# Reading a nanobody interface on a BrnT toxin

A phenylalanine sits on a β-strand of this target, a BrnT family toxin from Pseudomonadota, with a tyrosine and a proline nearby. The binder facing them is a nanobody, with the loops CDR1, CDR2 and CDR3. All structures and binding changes here are computational predictions, and none has been observed experimentally.

Target sequence: MRSSGFDWDAGNWPKCGKHGVSRQDIEALFDSVVTIVPAPERMRNEVRYIAVGANADQRNILVVFTFRQGGEGRAPLIRPISARYMREKERRYLEEEIARSQNR

Starting nanobody: QVQLQESGGGLVQAGGSLRLSCTASGRTLSLYIVGWFRQAPGKEREFVATVIWGTGVTDYADSVKGRFTISRDNAKNTVYLQMNSLKPEDTAVYYCAALDIRFSIKLEYFDYWGQGTQVTVSS

The two are predicted to dock like this:
């Protein structure tokens, strides 16, 4: 299986980093152990996910992302949409989604 | 947690077509990557095609690109592999497989496997 790459362009950067999470920390998150849950639908026709894990400073970050079709002959790309340090509201949503997944 | 059942294998002449199906039960597939692998006698199991269920994004092995098409039917919880322009080299047992993205984002770690369906391409 080919490893995943990232889809960055003017549509998502620097916007994705506006809450202070670096591009490097976003990318490194996907090389580590992460928890992924579905994101609440906020945009028409786009399925999004939430990835959560710790950055190098041991702070939990939350990245909303989707997948995009890779170029010719290439594996799918991860497209980060937004990133921030986790707040209580996101922690609760994550806990509820994990519980829901374990029931089925 | 998810059970996979393949069907649609058989014997076909070179140049022909065949459509495989894989129906999932136990869970909805919205958080899964689902795909097809194959294993010919005496060879390692190899990647054929995948679809990321939630987004519809696909990937193909170079050896099948342009000839095979993966698709999904959300209502039936079913993934298909349409195989066209078949070659004797496509002869293998074809396995449906699923990856739960909650536990790995690395697309190389599939955890759930069907029992396989035989595809034989005669020359």
């Amino acid at each position: 299986m080919r490893s995943s790459g990232f889809d960055w362009d003017a549509g998502n950067w620097p916007k994705c980093g506006k809450h202070g999470v670096s591009r490097q920390d976003i990318e490194a998150l996907f090389d580590s152990v992460v928890t992924i849950v579905p994101a609440p639908e906020r945009m028409r026709n786009e399925v999004r996910y939430i990835a959560v894990g710790a950055n190098a400073d041991q702070r939990n970050i939350l990245v909303v992302f989707t997948f995009r079709q890779g170029g010719e002959g290439r594996a799918p790309l991860i497209r980060p949409i937004s990133a921030r340090y986790m707040r209580e509201k996101e922690r609760r949503y994550l806990e509820e989604e994990i519980a829901r997944s374990q029931n089925r | 947690q998810v059970q996979l059942q393949e069907s649609g294998g058989g014997l076909v002449q070179a140049g022909g077509s065949l459509r495989l199906s894989c129906t999932a039960s136990g869970r909805t597939l919205s958080l899964y990557i689902v795909g097809w692998f194959r294993q010919a006698p005496g060879k390692e199991r190899e990647f054929v095609a995948t679809v990321i269920w939630g987004t519809g994004v696909t990937d193909y092995a170079d050896s099948v690109k342009g000839r095979f098409t993966i698709s999904r039917d959300n209502a039936k919880n079913t993934v298909y592999l349409q195989m066209n322009s078949l070659k004797p080299e496509d002869t293998a047992v074809y396995y449906c497989a699923a990856l739960d993205i909650r536990f790995s984002i690395k697309l190389e770690y599939f955890d759930y496997w069907g029992q396989g369906t035989q595809v034989t391409v005669s020359s």

Residues are numbered sequentially along each chain, not by an antibody scheme. Mutations are always in the binder, and the residues they contact belong to the target. Each mutant is made from the running best and compared with it.

## 1. V57E

Val57, in CDR2, rests against target Phe67, Arg68, Gln69 and Pro76. Does V57E hurt or help binding?

It hurts predicted binding badly, and no reliable pose emerges. A carboxylate is probably costly to bury against the phenylalanine and proline rings, even with an arginine nearby. The starting design remains the running best.

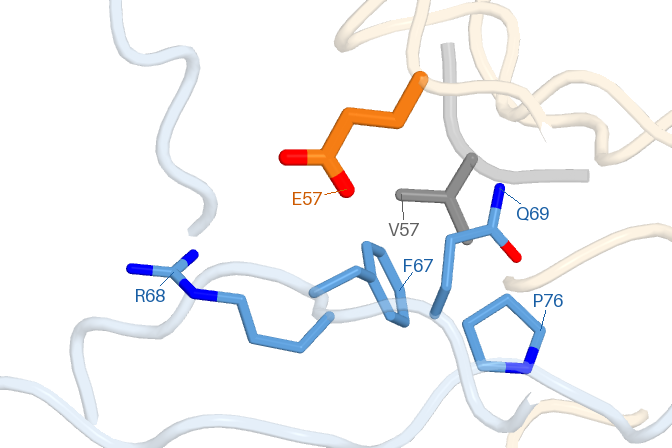
V57E beside Phe67, Arg68, Gln69 and Pro76, with the old side chain gray, the new one orange and target residues blue. Each close-up shows one of several predicted models, with close polar atoms joined by dashes; the text goes by what most predictions agree on, which may be fewer bonds.

## 2. G26Q, S30P and D59V

In CDR1, Gly26 grazes target Arg104 and Ser30 grazes Tyr49. In CDR2, Asp59 forms a salt bridge with Arg2 and lies against Ala75 and Pro76. Do G26Q, S30P and D59V together strengthen binding?

No, predicted binding gets much weaker, and the binder cannot be placed with confidence. Valine cannot form the salt bridge and proline may distort CDR1, but the blame cannot be divided. None is kept.

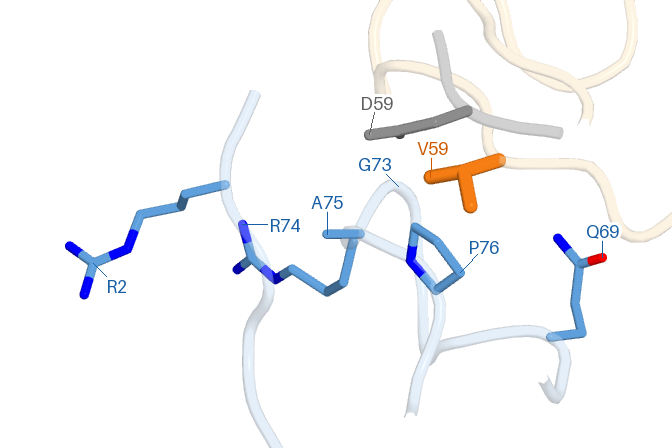
D59V with target Arg2, Gly73, Arg74, Ala75 and Pro76.

## 3. L107I

Leu107, in CDR3, only brushes Met1 and Arg2 at the target's N-terminus. How does L107I affect the thermodynamic favourability of binding?

It goes up in the model. Ile107 settles against both residues and makes a backbone-to-backbone hydrogen bond with Met1. Binder Lys65 gains a hydrogen bond to the target's Gly73 backbone, though it also approaches the like-charged Arg2. A closer fit at the N-terminus probably explains the gain, and this mutant becomes the running best.

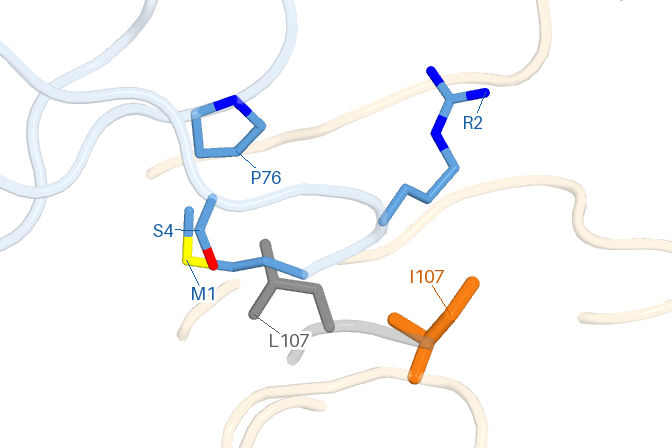
L107I with target Met1, Arg2, Ser4 and Pro76.

## 4. S30I, G56P and I107R

Ser30 in CDR1 and Gly56 in CDR2 have no lasting target contact, while Ile107 holds Met1 and Arg2. Do S30I, G56P and I107R hurt or help?

Together they hurt predicted binding severely, leaving no trustworthy pose. Proline may forbid a backbone shape that glycine allows, and the new arginine may repel target Arg2. Neither idea is tested separately, and the mutant is dropped.

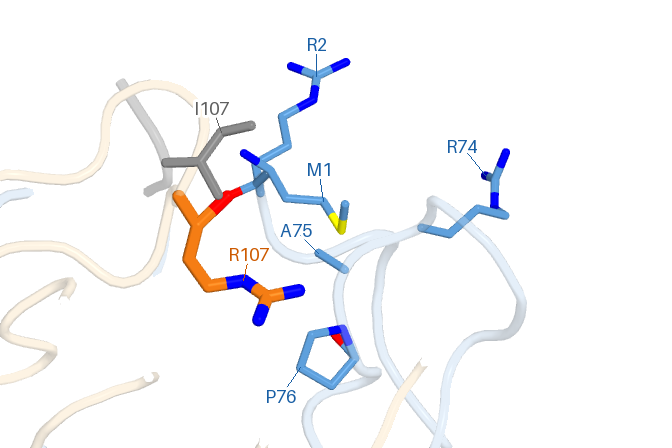
I107R with target Met1, Arg2, Arg74, Ala75 and Pro76.

## 5. T55V, V57I and I107R

In CDR2, Thr55 touches target Phe67, and Val57 touches Phe67, Arg68, Gln69 and Pro76. Ile107 lies along Met1 and Arg2. Is binding strengthened by T55V, V57I and I107R?

No, it is predicted to weaken. Val55 adds contact with Val47 and Tyr49, and Ile57 keeps the same partners. Arg107, however, loses the Met1 hydrogen bond and brings positive charge close to Arg2. Hydrogen bonds from binder Thr58 to Gln69 and binder Tyr60 to Arg2 also go. Repulsion is one plausible cause, but no mutation is isolated, and none is kept.

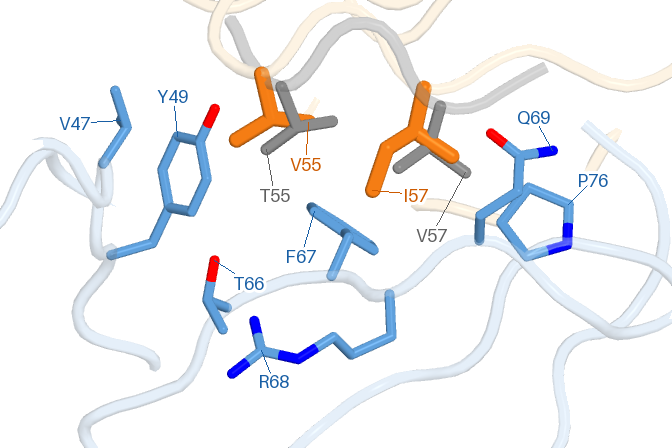
V57I and T55V with target Val47, Tyr49, Phe67, Gln69 and Pro76.

## 6. L31M, T58H and I107L

Leu31, in CDR1, leans on target Pro38 and Tyr49. Thr58, in CDR2, hydrogen-bonds to Gln69, and Ile107 still holds the N-terminus. What do L31M, T58H and I107L do to the favourability of binding?

Computed favourability rises. Met31 also reaches Ile36 and Val37, while His58 keeps the hydrogen bonds and nestles against Gln69. Leu107 touches Met1 and Arg2 without the backbone bond, and binder Arg27 gains a hydrogen bond to the target's Ser101 backbone. Broader packing may be responsible, though no single mutation can claim the credit. All three enter the running best.

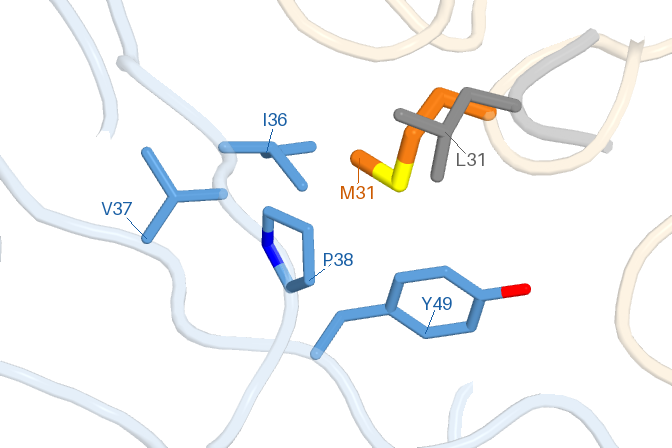
L31M with target Ile36, Val37, Pro38 and Tyr49.

## 7. V57T

Val57 still sits among target Phe67, Arg68, Gln69 and Pro76. Does the similarly shaped threonine of V57T help or hurt?

It hurts greatly in the prediction. Thr57 has the same neighbours, but backbone hydrogen bonds from binder Tyr60 to Arg2 and binder Ile105 to Met1 disappear. Swapping a methyl for a hydroxyl is a small change, so together with V57E this suggests that the spot needs a nonpolar side chain. Valine stays.

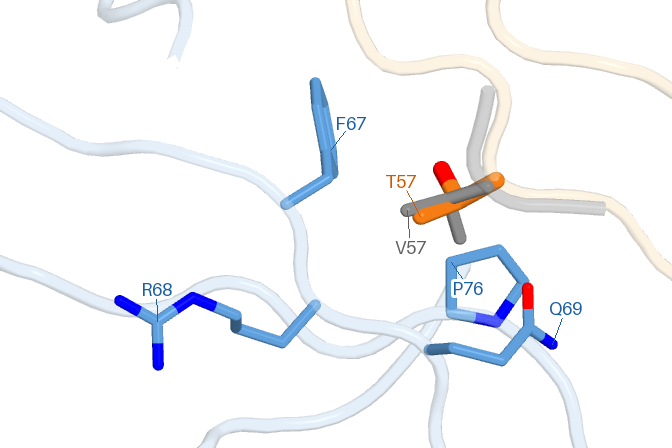
V57T with target Phe67, Arg68, Gln69 and Pro76.

## 8. R27W

Arg27, in CDR1, hydrogen-bonds to the backbone of target Ser101 and lies alongside Arg104. Does R27W strengthen binding?

No, modelled binding gets weaker. Trp27 finds no stable contact with the target. The bulky, rigid indole apparently cannot reach the toxin's C-terminal end as arginine does, and the mutation is discarded.

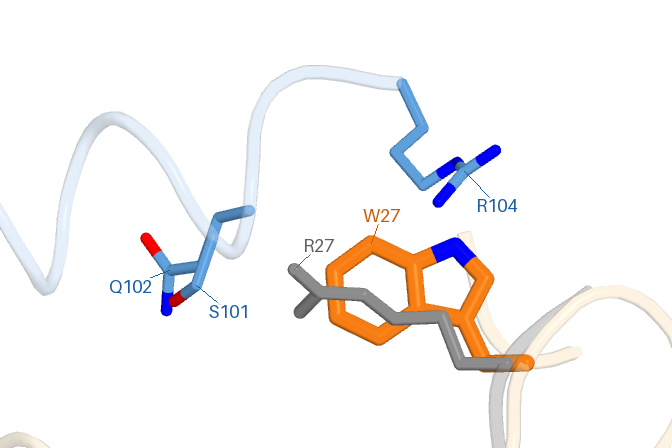
R27W with target Ser101, Gln102 and Arg104.

## 9. I52L

Ile52, in CDR2, presses against target Phe67. How is the favourability of binding affected by I52L?

It falls steeply in the model. Leu52 touches Met1 and Tyr49 as well as Phe67, but the whole pose shifts. Binder Thr55 leaves Phe67, and binder Arg27 loses its bond to Ser101. Moving the branch point of the side chain seems enough to unseat the binder, so isoleucine stays.

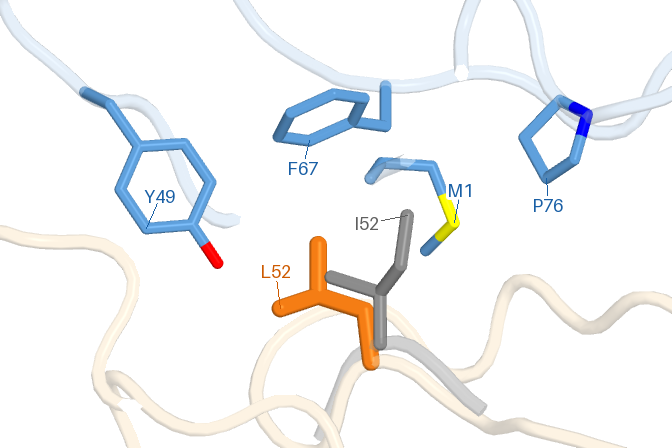
I52L with target Met1, Tyr49, Phe67 and Pro76.

## 10. R27G, G54S and I101P

Arg27 contacts target Ser101 and Arg104, Gly54 in CDR2 skims Val47 and Tyr49, and Ile101 in CDR3 rests on Tyr49. Do R27G, G54S and I101P hurt or help?

They hurt predicted binding heavily, and no dependable complex results. Removing the arginine side chain, crowding position 54 and constraining CDR3 with proline could each contribute. The running best is unchanged.

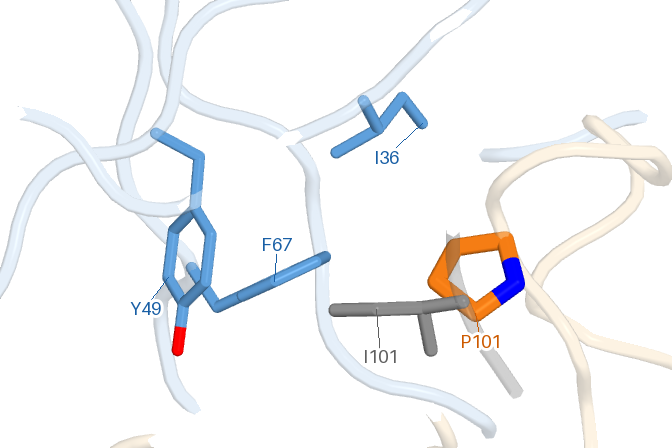
I101P with target Ile36, Tyr49 and Phe67.

## 11. L107F

Leu107 lies against target Met1 and Arg2. Is binding stronger with L107F?

No, it is expected to be weaker. Phe107 touches only Met1, and the binder's framework Phe47 loses contact with Arg2. Binder Ile105 gains contact with target Phe30 but loses its backbone bond to Met1. The ring may be too bulky to let the N-terminus settle, and leucine is retained.

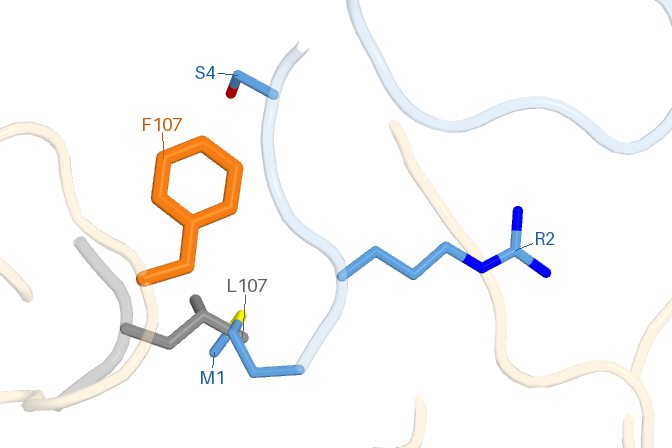
L107F with target Met1, Arg2 and Ser4.

## 12. T55D, D59N and K106A

Thr55 touches target Phe67, and Asp59 pairs with Arg2 beside Ala75 and Pro76. Lys106, in CDR3, has glancing contact with Met1, Phe30 and Asp31. How does favourability respond to T55D, D59N and K106A?

It drops sharply in the calculation, with no credible pose. The mutant puts a charge beside an aromatic ring and removes the charge that paired with Arg2. Either could be costly, as could the loss of the lysine, and all three mutations are set aside.

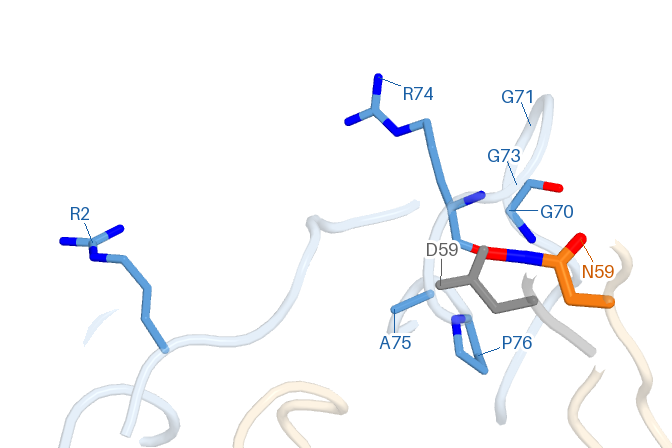
D59N with target Arg2, Gly73, Arg74, Ala75 and Pro76.

## 13. F110V

Phe110, in CDR3, makes no persistent target contact in the running best. Does F110V hurt or help?

It helps, according to the model. Val110 makes no persistent contact either, but binder Lys65 no longer sits near the like-charged target Arg2. The effect is presumably indirect, and the contacts do not fully explain it. This mutant becomes the running best.

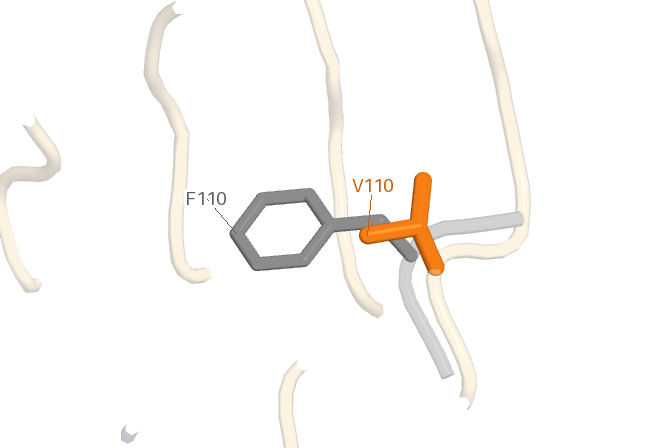
F110V, with no target residue close enough to be drawn.

## 14. T55I

Thr55 rests against target Tyr49 and Phe67. Does T55I strengthen binding?

No, predicted binding is far weaker. Ile55 keeps Phe67 but trades Tyr49 for Val47. Binder Ile105 gains contact with Phe67 while binder Val57 loses it, and binder Lys65 returns near Arg2. The larger side chain probably disturbs how CDR2 fits around Phe67, so threonine stays.

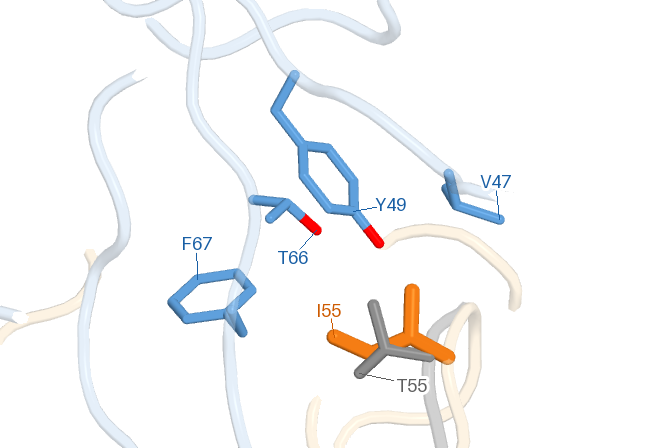
T55I with target Val47, Tyr49, Thr66 and Phe67.

## 15. R27Y

Arg27 now makes only light contact with target Ser101 and Arg104. What happens to the favourability of binding with R27Y?

It is essentially unaffected in the model. Tyr27 lies against Arg104 and hydrogen-bonds to it, which may make up for whatever arginine supplied. Since tryptophan made no steady contact here, keeping some hold on this end of the target may matter more than charge. The running best keeps arginine.

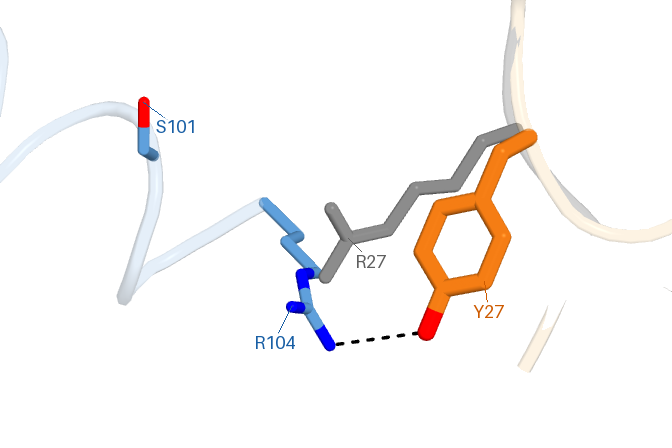
R27Y with target Ser101 and Arg104.

## 16. L107K

Leu107 sits against target Met1 and Arg2, and now has a backbone hydrogen bond to Met1. Does L107K help or hurt?

It hurts the computed binding greatly. Lys107 hardly reaches Met1. Binder Phe47 loses Arg2, binder Asp59 loses Ala75, and binder Ile105 loses its bond to Met1. A positive charge probably suits neither the nonpolar methionine nor the arginine beside it. The mutant is dropped.

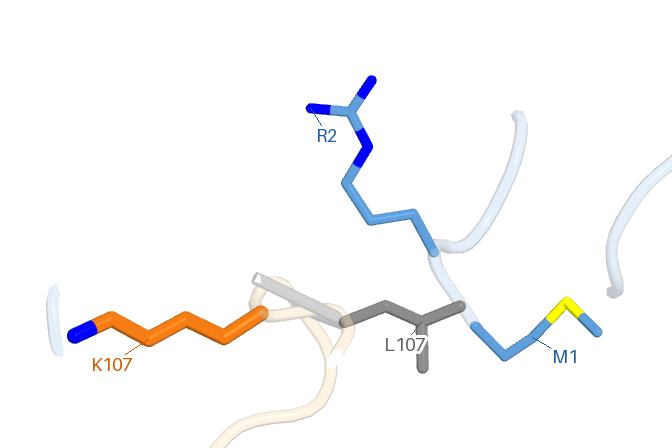
L107K with target Met1 and Arg2.

## 17. H58N

His58 lies against target Gln69 and hydrogen-bonds to it, partly through its own backbone. Does H58N make binding stronger?

No, predicted binding stays about the same. Asn58 keeps only the backbone hydrogen bond, which suggests that the histidine's additional contacts contribute little. The running best nevertheless keeps histidine.

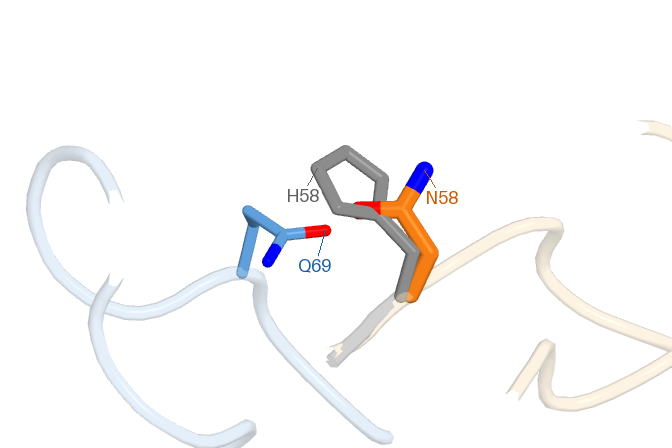
H58N with target Gln69.

## 18. L107N

Leu107 still has its backbone bond to target Met1 and its contact with Met1 and Arg2. How does L107N affect favourability?

The prediction is a large fall. Asn107 scarcely meets Met1. Binder Phe47 leaves Arg2, binder Thr55 leaves Phe67, and binder His58 loses its backbone bond to Gln69. New contacts from binder Lys65 to Glu72 and binder Ile105 to Ile36 do not compensate. Asparagine is uncharged, so the likely problem is lost hydrophobic packing. Leucine stays.

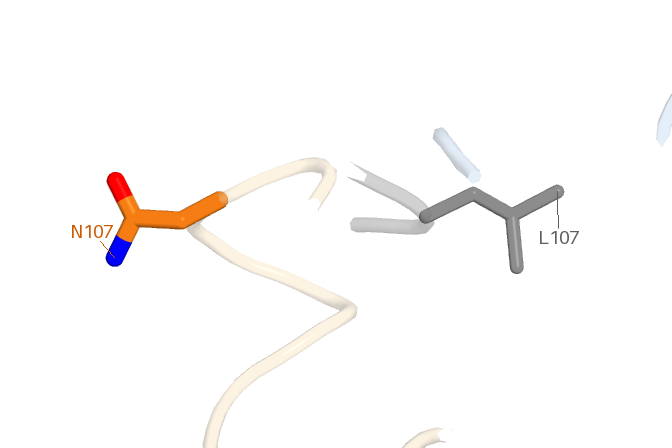
L107N, with the old binder laid onto the new pose and no target residue close enough to be drawn.

## 19. S30L, G54L and L107N

Ser30 grazes target Tyr49, Gly54 grazes Val47 and Tyr49, and Leu107 holds Met1 and Arg2. Do S30L, G54L and L107N hurt or help?

They hurt predicted binding severely, and the pose is too uncertain to interpret. L107N alone causes a large loss, so little can be said of the new leucines except that they do not rescue it. None is kept.

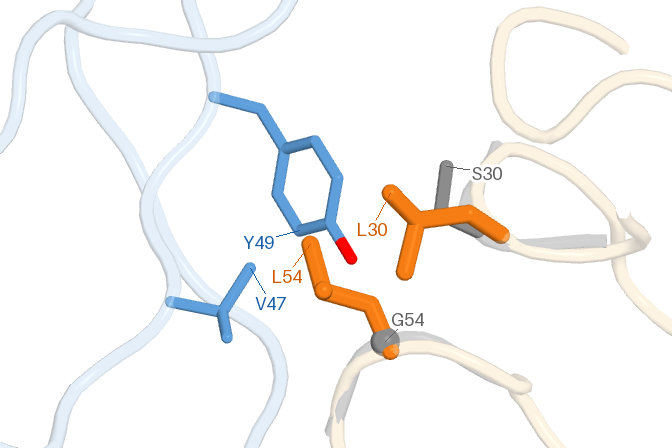
G54L and S30L near target Val47 and Tyr49, with the mutant laid onto the earlier design's pose.

## What this target wants

The best design overall is mutant 13, which carries L31M, T58H and F110V, with position 107 back at its original leucine. It is predicted to bind far better than the starting nanobody, through a confidently modelled interface.

Final nanobody: QVQLQESGGGLVQAGGSLRLSCTASGRTLSMYIVGWFRQAPGKEREFVATVIWGTGVHDYADSVKGRFTISRDNAKNTVYLQMNSLKPEDTAVYYCAALDIRFSIKLEYVDYWGQGTQVTVSS

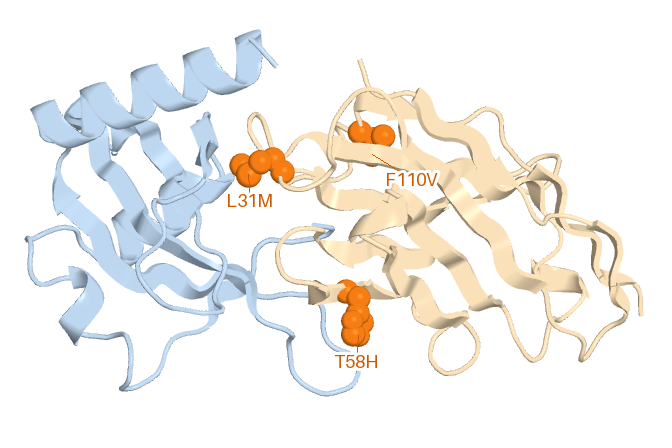
The final complex, with the target pale blue, the binder pale orange and the side chains that differ from the start as orange spheres.

Around target Phe67, the predictions favor a closely fitted CDR2, with Ile52, a compact Thr55 and a nonpolar Val57. Even conservative replacements at these positions can be very costly.

At the target's N-terminus, they favor leucine or isoleucine at binder position 107, with backbone hydrogen bonds from CDR3 to Met1. Binder Phe47, Tyr60 and Asp59 engage Arg2. The Asp59 salt bridge looks worth keeping, although it is only ever removed alongside other mutations.

Near target Tyr49, the favored design uses hydrophobic Met31 and Ile101, with the methionine extending to Ile36, Val37 and Pro38. The edges are more tolerant: position 58 accepts histidine or asparagine with a backbone bond to Gln69, and position 27 accepts arginine or tyrosine. Away from direct contact, valine is favored over phenylalanine at position 110.

The predictions argue against polar or charged side chains at 57 and 107, extra bulk at 55, leucine at 52, phenylalanine at 107 and tryptophan at 27. Loop prolines also call for caution, though they appear only in combined mutants.